# Reading an antibody's interface with interleukin-2

The antibody Fv studied here covers a patch of interleukin-2 (IL-2) made of helices and adjoining loops, where charged side chains lie among exposed aromatic and aliphatic ones.

IL-2 sequence: APTSSSTKKTQLQLEHLLLDLQMLLNGINNYKNPKLTRMLTFKFYMPKKATELKHLQCLEEELKPLEEVLNLAQSKNFHLRDTRDIISNINVLVLELKGSETTFTCEYDDDTATIIEFLNGWITFCQSIISTLT

Starting Fv: VH: QVQLQQWGAGLLKPSETLSLTCAVYGGDFDGYLASWIRQPPGKGLEWIGEITVDELTTYNPSLKSRVTMSVDTSKNQFSLKVSSVTAADTAVYFCAREIDTYDNTEVWGKGTTVTVSS VL: QSVLTQPPSASGTPGQRVSISCSGSSSHLRRFSVWWYQQLPGTAPKLLIFPDDKRPSGVPDRFSGSKSGTSASLAISGLRSEDEADYYCAAFPVKDLSFVFGTGTKVTVL

Structure prediction before any mutation:
Amino acid sequence: APTSSSTKKTQLQLEHLLLDLQMLLNGINNYKNPKLTRMLTFKFYMPKKATELKHLQCLEEELKPLEEVLNLAQSKNFHLRDTRDIISNINVLVLELKGSETTFTCEYDDDTATIIEFLNGWITFCQSIISTLT
Amino acid sequence: QVQLQQWGAGLLKPSETLSLTCAVYGGDFDGYLASWIRQPPGKGLEWIGEITVDELTTYNPSLKSRVTMSVDTSKNQFSLKVSSVTAADTAVYFCAREIDTYDNTEVWGKGTTVTVSS
Amino acid sequence: QSVLTQPPSASGTPGQRVSISCSGSSSHLRRFSVWWYQQLPGTAPKLLIFPDDKRPSGVPDRFSGSKSGTSASLAISGLRSEDEADYYCAAFPVKDLSFVFGTGTKVTVL
């Protein structure tokens, strides 16, 4: 069956979200400052289950901690350029993608994640959903 | 093996400036956090702050207004100054090179006793 | 600024297991990696555990760390007389921008 206009929009939004998450991860992987040690000590919550767009609520709830941890990475010789703008874009995309259902409550895994595991987990989520749409 | 040697004036009068230096032997501190920690007699440990070779600092907020840290990369040294000392600054002061996510080692100096007369 | 609270003392006989708790004000240890240090009398601290439950090279496996929700624990199994020391947990709460040591626990071997 032909792809609907709504499904095509959702796929494009997920592709943009995936790119933004990958840009943050790449910035961290290329970061050489010893402040990385401090960034890795912070723990993010991960959802027990992340298989549907509504589960992006769990990413939304962690965006403020994400911004705070990424601010530790700033140095005079290295900047995660435009991290605030990237996080702002992620927030907009997540709000649009998760929908308007008001009663969903995130259930978080007991195991927490480093910033690297957190970003990889949500990258994998985007890739998985995109695969079901194509 | 990496060792830290530390030195500085051990007896101060109130209002003077404490100045301590730590030198790294058998390696360097490029890629590590270089830190100072103190311990008043009979009390626990208090982190003072940390610095990188490119002089990015984070200081304990309770001490921040009086603390300055610096590096001299040509001598492989890092230093601590604490201004306007009082008897509350009497402690053993340690320097440390803190553990890296890729190098599972942490090295401490042996400590320098600093006494501020009353 | 965050406070990490430990019992002031703990004791055991040789061969026993001793546990030391470390708790933060209001529920936030889940957000932080925990460090554990041993300080033998008259010496600088030595890192035993970081992060949470990992031992650096050279630390005996009778030292173990664990963390749940609002607290962390250091356990010493097979207690030996050389384990008599002060023990500190520590963390780096990002919002405080400060490395924070716990209040310390003196372990006595009876």
């Amino acid at each position: 069956a032909p792809t609907s206009s709504s499904t095509k929009k959702t796929q494009l939004q997920l592709e943009h979200l995936l790119l933004d998450l990958q840009m943050l991860l790449n910035g961290i992987n290329n970061y050489k400052n010893p402040k990385l040690t401090r960034m890795l000590t912070f723990k993010f919550y991960m959802p027990k289950k992340a298989t549907e767009l509504k589960h992006l609520q769990c990413l939304e709830e962690e965006l403020k901690p994400l911004e705070e941890v990424l601010n530790l990475a700033q140095s005079k010789n290295f900047h995660l350029r435009d991290t605030r703008d990237i996080i702002s874009n992620i927030n907009v995309l997540v709000l649009e993608l998760k929908g308007s259902e008001t009663t969903f409550t995130c259930e978080y895994d007991d195991d927490t994640a480093t910033i690297i595991e957190f970003l990889n987990g949500w990258i994998t989520f985007c890739q998985s959903i995109i695969s079901t749409l194509t | 093996q990496v060792q830290l040697q530390q030195w500085g004036a051990g007896l101060l009068k109130p209002s003077e400036t404490l100045s301590l230096t730590c030198a790294v032997y058998g390696g360097d501190f490029d890629g590590y956090l270089a830190s100072w920690i103190r311990q008043p007699p009979g009390k626990g440990l208090e982190w003072i702050g940390e610095i990188t070779v490119d002089e990015l600092t984070t200081y304990n907020p309770s001490l921040k207004s009086r603390v300055t840290m610096s590096v001299d990369t040509s001598k492989n040294q890092f230093s601590l100054k604490v201004s306007s000392v009082t008897a509350a600054d009497t402690a053993v002061y340690f320097c440390a090179r803190e553990i890296d996510t890729y190098d599972n080692t942490e090295v401490w100096g042996k400590g320098t006793t600093v006494t501020v007369s009353s | 600024q965050s406070v990490l609270t430990q019992p002031p003392s703990a004791s055991g006989t040789p061969g026993q297991r001793v546990s030391i708790s470390c708790s933060g004000s209001s529920s936030h240890l889940r957000r932080f990696s925990v460090w554990w240090y041993q300080q033998l009398p008259g010496t600088a601290p030595k890192l035993l555990i970081f992060p949470d439950d990992k031992r650096p090279s050279g630390v005996p496996d009778r030292f173990s760390g664990s963390k749940s929700g609002t607290s962390a624990s250091l356990a010493i199994s097979g207690l030996r007389s050389e384990d008599e020391a002060d023990y500190y947990c520590a963390a780096f709460p990002v919002k405080d921008l400060s490395f924070v040591f716990g209040t310390g626990t003196k372990v006595t071997v009876l």

All structures and effects on binding are a prediction model's presumably reasonable guesses, not measurements. Antibody residues are marked HC (heavy chain) or LC (light chain), and unmarked residues belong to IL-2. Numbering is sequential along each chain. Each candidate is made from, and compared with, the current lead, initially the starting Fv.

## CDR-L1 beside Tyr45

What happens on changing LC arginine 30 to asparagine, LC arginine 31 to tryptophan and LC phenylalanine 92 to threonine?

Predicted binding is far weaker. In the lead, LC Arg30 lies against Tyr45 and hydrogen-bonds to the backbone of Asp109 and Asp110. LC Arg31 rests on Phe42 and Tyr45, bonds to the Lys43 backbone and forms a salt bridge with Glu62, while LC Phe92 meets Arg38. The candidate cannot be placed reliably on IL-2, and no single mutation can be blamed.

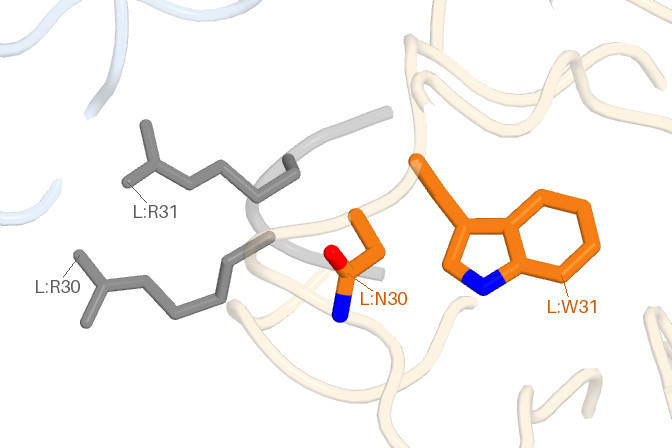
LC arginine 31 to tryptophan and LC arginine 30 to asparagine, with the old binder overlaid on the new pose, old side chains gray and new ones orange; IL-2 residues, blue elsewhere, are too distant to appear. These views use one predicted model apiece and draw its polar contacts as dashes; some don't hold up in repeat predictions, and the text doesn't count them.

How does LC arginine 30 to isoleucine fare alone?

It ranks far lower. Isoleucine only grazes Lys43 and Tyr45, and its side chain cannot donate hydrogen bonds to Asp109 and Asp110. LC Ser33 also loses its bonds to the Thr41 backbone, suggesting that arginine's long, polar reach helps seat the whole loop.

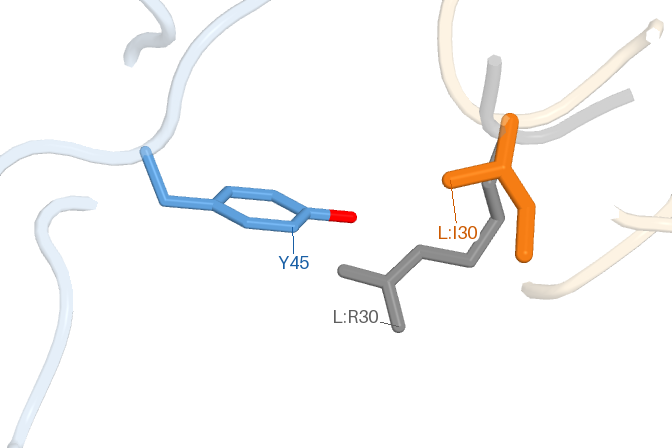
LC arginine 30 to isoleucine near Tyr45, with the old binder overlaid on the new pose.

## Around Lys35, Phe42 and Glu68

What follows from changing HC leucine 33 to glutamate in CDR-H1?

Predicted binding is about the same, so the lead stays. Leucine's contacts with Pro34, Lys35 and Arg38 give way to a salt bridge with Lys35, while HC Glu98 loses its bridge to Arg38. Gains and losses plausibly cancel.

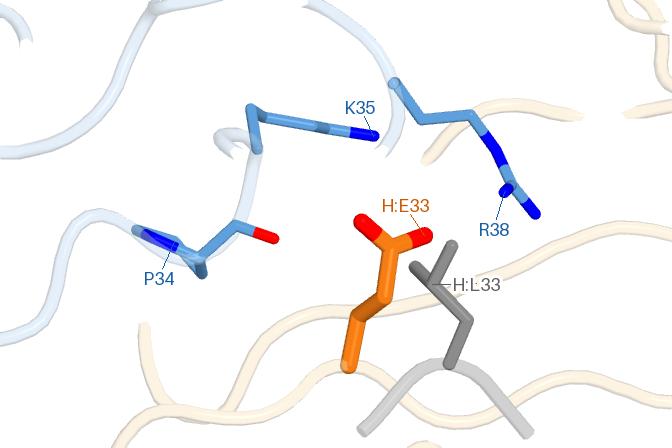
HC leucine 33 to glutamate, with Pro34, Lys35 and Arg38.

Where does a candidate combining HC threonine 57 to aspartate, HC aspartate 100 to isoleucine and LC valine 94 to methionine rank?

It ranks lower. HC Ile100 gains contact with Thr37, Arg38 and Thr41, and LC Met94 adds Val69 to valine's partners Phe42, Glu68 and Leu72. HC position 57 still only skims Lys35. LC Ser33 and LC Lys95 lose some packing, but the contacts do not clearly explain the decline.

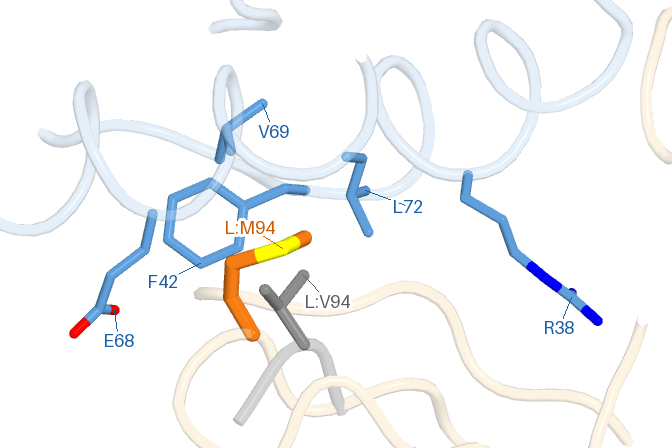
LC valine 94 to methionine, with Arg38, Phe42, Glu68, Val69 and Leu72.

What about HC glycine 31 to tryptophan with LC arginine 30 to glutamine and LC arginine 31 to tyrosine?

The modelled interface deteriorates sharply, leaving no dependable arrangement of the complex. Removing the CDR-L1 arginines is again a likely cause, though a bulky ring where HC Gly31 brushes Pro34 could contribute.

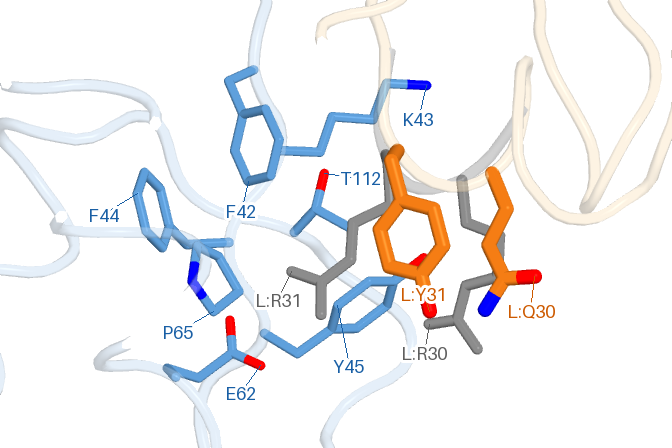
LC arginine 31 to tyrosine and LC arginine 30 to glutamine, with target residues including Phe42, Tyr45 and Glu62.

How do HC tyrosine 32 to histidine, HC leucine 56 to aspartate and LC aspartate 52 to asparagine act together?

The ranking hardly moves. In CDR-H2, HC Asp56 keeps leucine's contact with Ser75 and adds a salt bridge to Lys35, but HC Glu50 and HC Thr58 lose their bonds to that lysine, which seems simply to change partners. The other mutated positions remain peripheral.

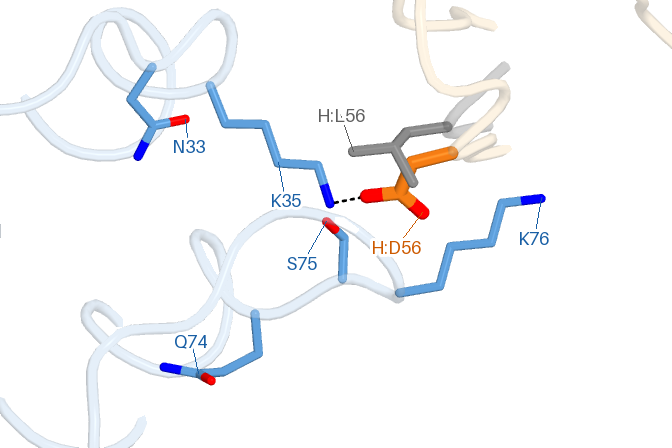
HC leucine 56 to aspartate, with Asn33, Lys35, Gln74, Ser75 and Lys76.

And HC leucine 56 to tyrosine by itself?

The modelled interaction is about as strong as before. Tyrosine still meets Ser75 and adds a hydrogen bond to the Lys76 backbone, while HC Leu33 loses contact with Pro34. This edge apparently accepts a ring without rewarding it.

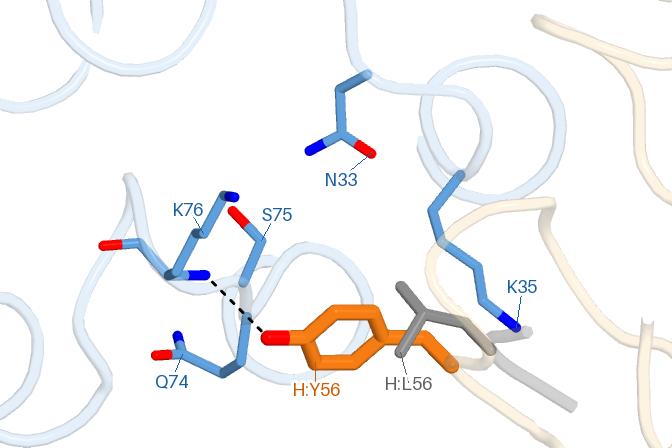
HC leucine 56 to tyrosine, with target residues including Ser75 and Lys76.

What is the effect of LC arginine 31 to methionine?

This mutation is expected to hurt. Methionine preserves the Tyr45 contact and the main-chain pairing with Lys43, but loses the Glu62 salt bridge, the side-chain bond to the Lys43 backbone and the Phe42 contact. A long, flexible chain appears insufficient without arginine's charged tip.

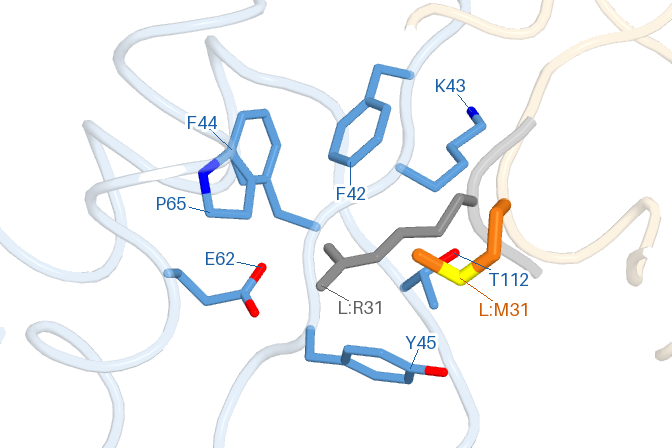
LC arginine 31 to methionine, with target residues including Phe42, Lys43, Tyr45 and Glu62.

What results from HC leucine 33 to glutamine, HC aspartate 100 to leucine and LC lysine 95 to tyrosine?

The modelled interaction gets much weaker. LC Tyr95 adds Phe42 to lysine's Glu68 contact, but HC Gln33 gives up leucine's hold on Pro34, Lys35 and Arg38, and HC Leu100 scarcely reaches Thr41. The antibody shifts and HC Glu98 loses its Arg38 bridge, so the cost may lie in the overall fit.

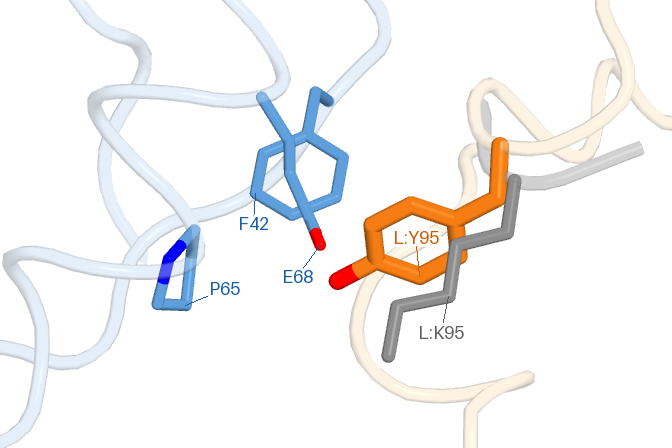
LC lysine 95 to tyrosine, with Phe42, Pro65 and Glu68.

## Around Leu40, Thr41 and Leu72

How does the lead respond to HC glutamate 55 to glycine, HC threonine 101 to valine and LC leucine 97 to arginine?

The modelled interface improves slightly, and this candidate becomes the current lead. In CDR-H3, HC Val101 settles against Thr37 and Leu40, which threonine only brushes. LC Arg97 lies more fully against Leu72 than leucine does and bonds to the Asn71 backbone. Either could help, while HC position 55 has no lasting contact before or after.

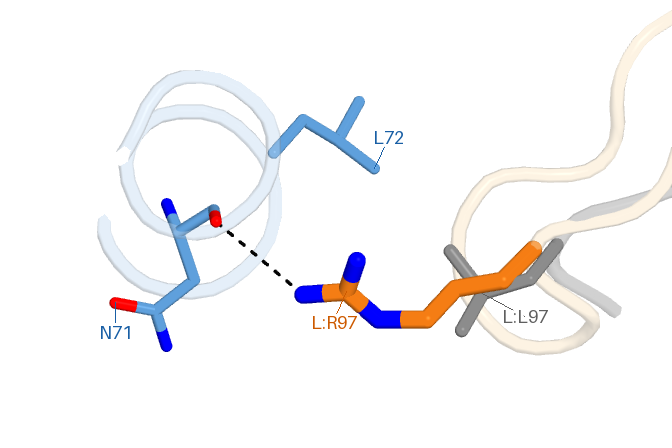
LC leucine 97 to arginine, with Asn71 and Leu72.

What comes of HC glutamate 50 to aspartate, LC serine 33 to histidine and LC arginine 97 to isoleucine?

Predicted binding weakens greatly, and the antibody's placement becomes uncertain. The shorter acid may fall short of Lys35 and Arg38, histidine may crowd serine's spot against Thr41, and isoleucine cannot make arginine's bond to Asn71. These possibilities cannot be separated.

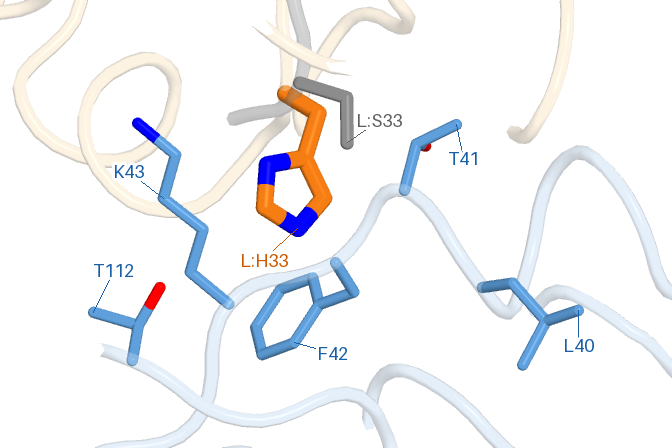
LC serine 33 to histidine, with Leu40, Thr41, Phe42, Lys43 and Thr112.

Where do HC threonine 52 to leucine, LC aspartate 52 to tyrosine and LC arginine 97 to histidine leave the design?

It ranks roughly level with the lead, which is kept. Whereas aspartate merely grazes Lys43, LC Tyr52 bonds to the backbone of Phe42 and Ala113 and meets Thr114. Perhaps offsetting this, LC His97 loses the Asn71 bond, and HC Leu52 and its neighbours lose contacts with Lys35.

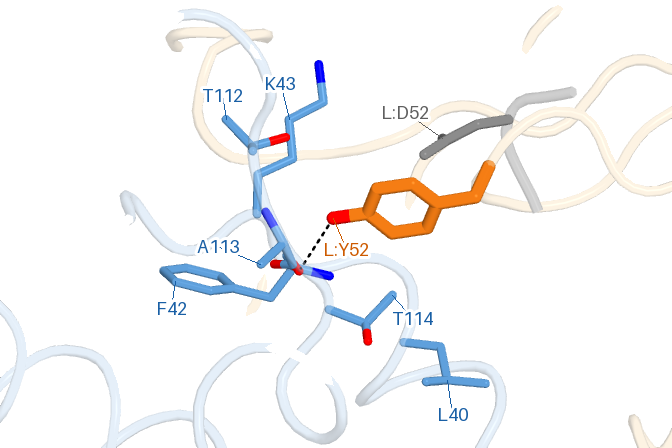
LC aspartate 52 to tyrosine near Phe42, Ala113 and Thr114, with the old binder overlaid on the new pose.

What does LC proline 93 to leucine do?

It ranks slightly higher and is carried forward. Neither residue touches IL-2 consistently, so contacts offer no explanation. Replacing the rigid proline might let CDR-L3 settle more easily.

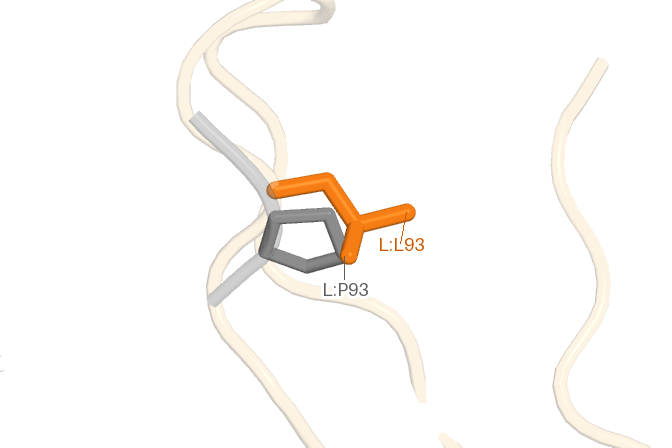
LC proline 93 to leucine, with no IL-2 residue near enough to draw.

## CDR-H2 and the light-chain loops

What is predicted for HC leucine 56 to asparagine, LC phenylalanine 32 to leucine and LC phenylalanine 99 to leucine?

The modelled interaction gets stronger, making this the current lead. HC Leu56, by now only loosely touching IL-2, becomes an amide that hydrogen-bonds to Lys35, while HC Glu50 loses its bridge there. LC Leu32 gives up close contact with Phe42, and LC position 99 stays at the fringe of Arg38. New contacts of HC Val101 with Leu36 and LC Phe50 with Thr37 suggest a subtle reseating, but no mutation can be credited alone.

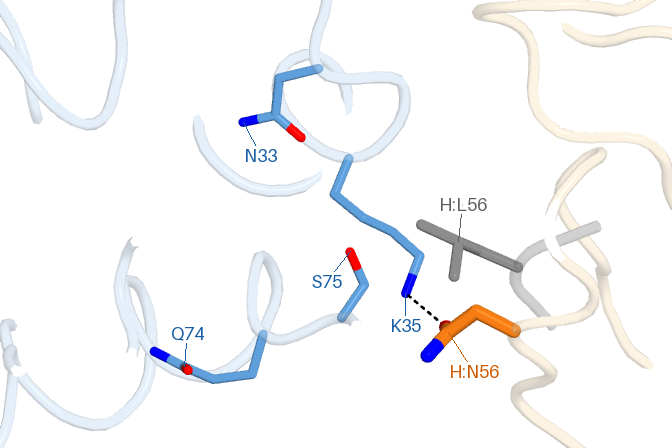
HC leucine 56 to asparagine, with Asn33, Lys35, Gln74 and Ser75.

How do HC threonine 52 to tyrosine, LC arginine 31 to glutamate and LC leucine 99 to tryptophan fare?

They are expected to hurt badly, and no trustworthy complex emerges. An acid replacing LC Arg31 would face Glu62, probably turning attraction into repulsion. The larger rings near Pro34 and Arg38 may also interfere.

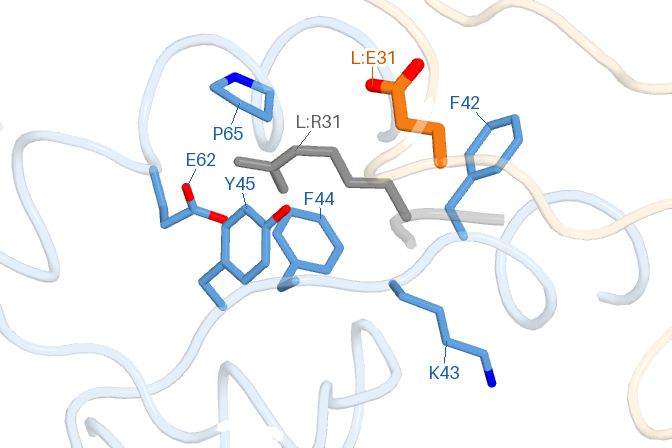
LC arginine 31 to glutamate, with target residues including Phe42, Tyr45 and Glu62.

What changes with HC aspartate 54 to glutamine, HC threonine 58 to tryptophan and LC lysine 95 to tyrosine?

Predicted binding holds about steady. HC Trp58 spreads across Lys35, Arg38 and Leu72, well beyond threonine's reach, and LC Tyr95 adds Phe42, while HC Gln54 makes no lasting contact. Losing the bond from HC Asn56 to Lys35 and the contact of LC Val94 with Glu68 may balance these gains.

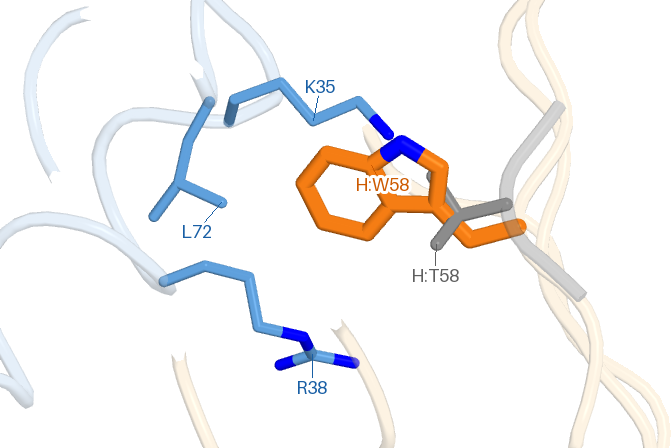
HC threonine 58 to tryptophan, with Lys35, Arg38 and Leu72.

How does LC lysine 95 to serine compare?

It ranks about the same and is not adopted. Serine hardly reaches Glu68, which lysine rests against, so that contact appears to contribute little.

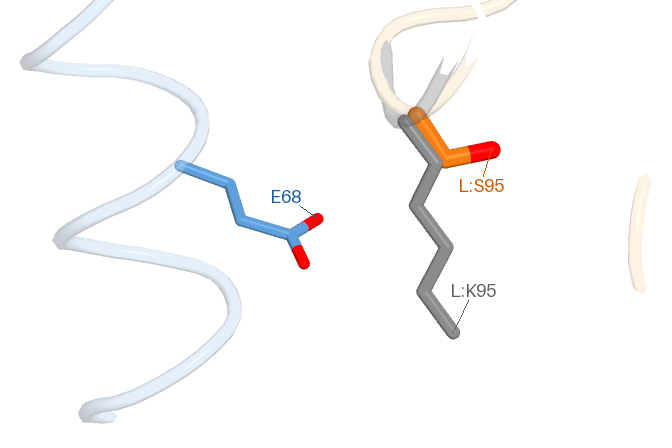
LC lysine 95 to serine, with Glu68.

## The whole interface

The best design ranks far higher than the start. It carries Gly55, Asn56 and Val101 in the HC, and Leu32, Leu93, Arg97 and Leu99 in the LC.

Its sequence: VH: QVQLQQWGAGLLKPSETLSLTCAVYGGDFDGYLASWIRQPPGKGLEWIGEITVDGNTTYNPSLKSRVTMSVDTSKNQFSLKVSSVTAADTAVYFCAREIDVYDNTEVWGKGTTVTVSS VL: QSVLTQPPSASGTPGQRVSISCSGSSSHLRRLSVWWYQQLPGTAPKLLIFPDDKRPSGVPDRFSGSKSGTSASLAISGLRSEDEADYYCAAFLVKDRSLVFGTGTKVTVL

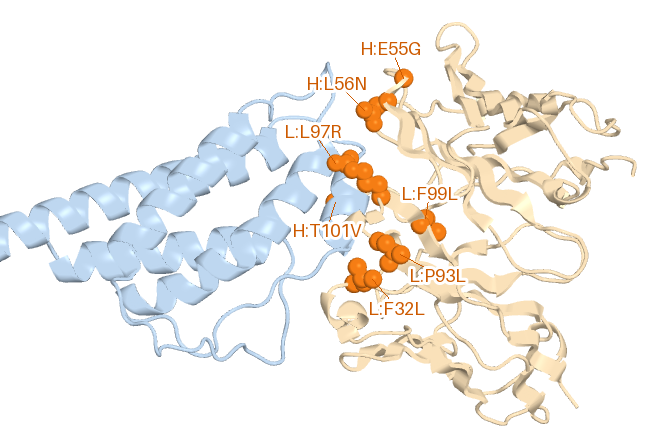
The final complex, with IL-2 pale blue, the antibody pale orange and side chains that differ from the start as orange spheres.

The predictions most clearly favor arginine at LC positions 30 and 31, where long side chains lie against Tyr45 and their tips reach backbone groups and Glu62. They also appear to favor a small LC Ser33 against Thr41 and the acids HC Glu50 and HC Glu98 beside Arg38, although none is tested alone.

Around this core, the favored combinations place compact nonpolar residues at HC position 101, by Leu36 and Leu40, and LC position 94, by Phe42 and Leu72. They put hydrogen-bonding side chains at HC position 56, for Lys35, and LC position 97, for Asn71. Leucine is slightly preferred to proline at LC position 93, while LC position 95 tolerates serine.

The predictions argue against removing or reversing the CDR-L1 arginines' charge, and against adding bulk merely to touch more of IL-2, since new contacts often come with the loss of old ones.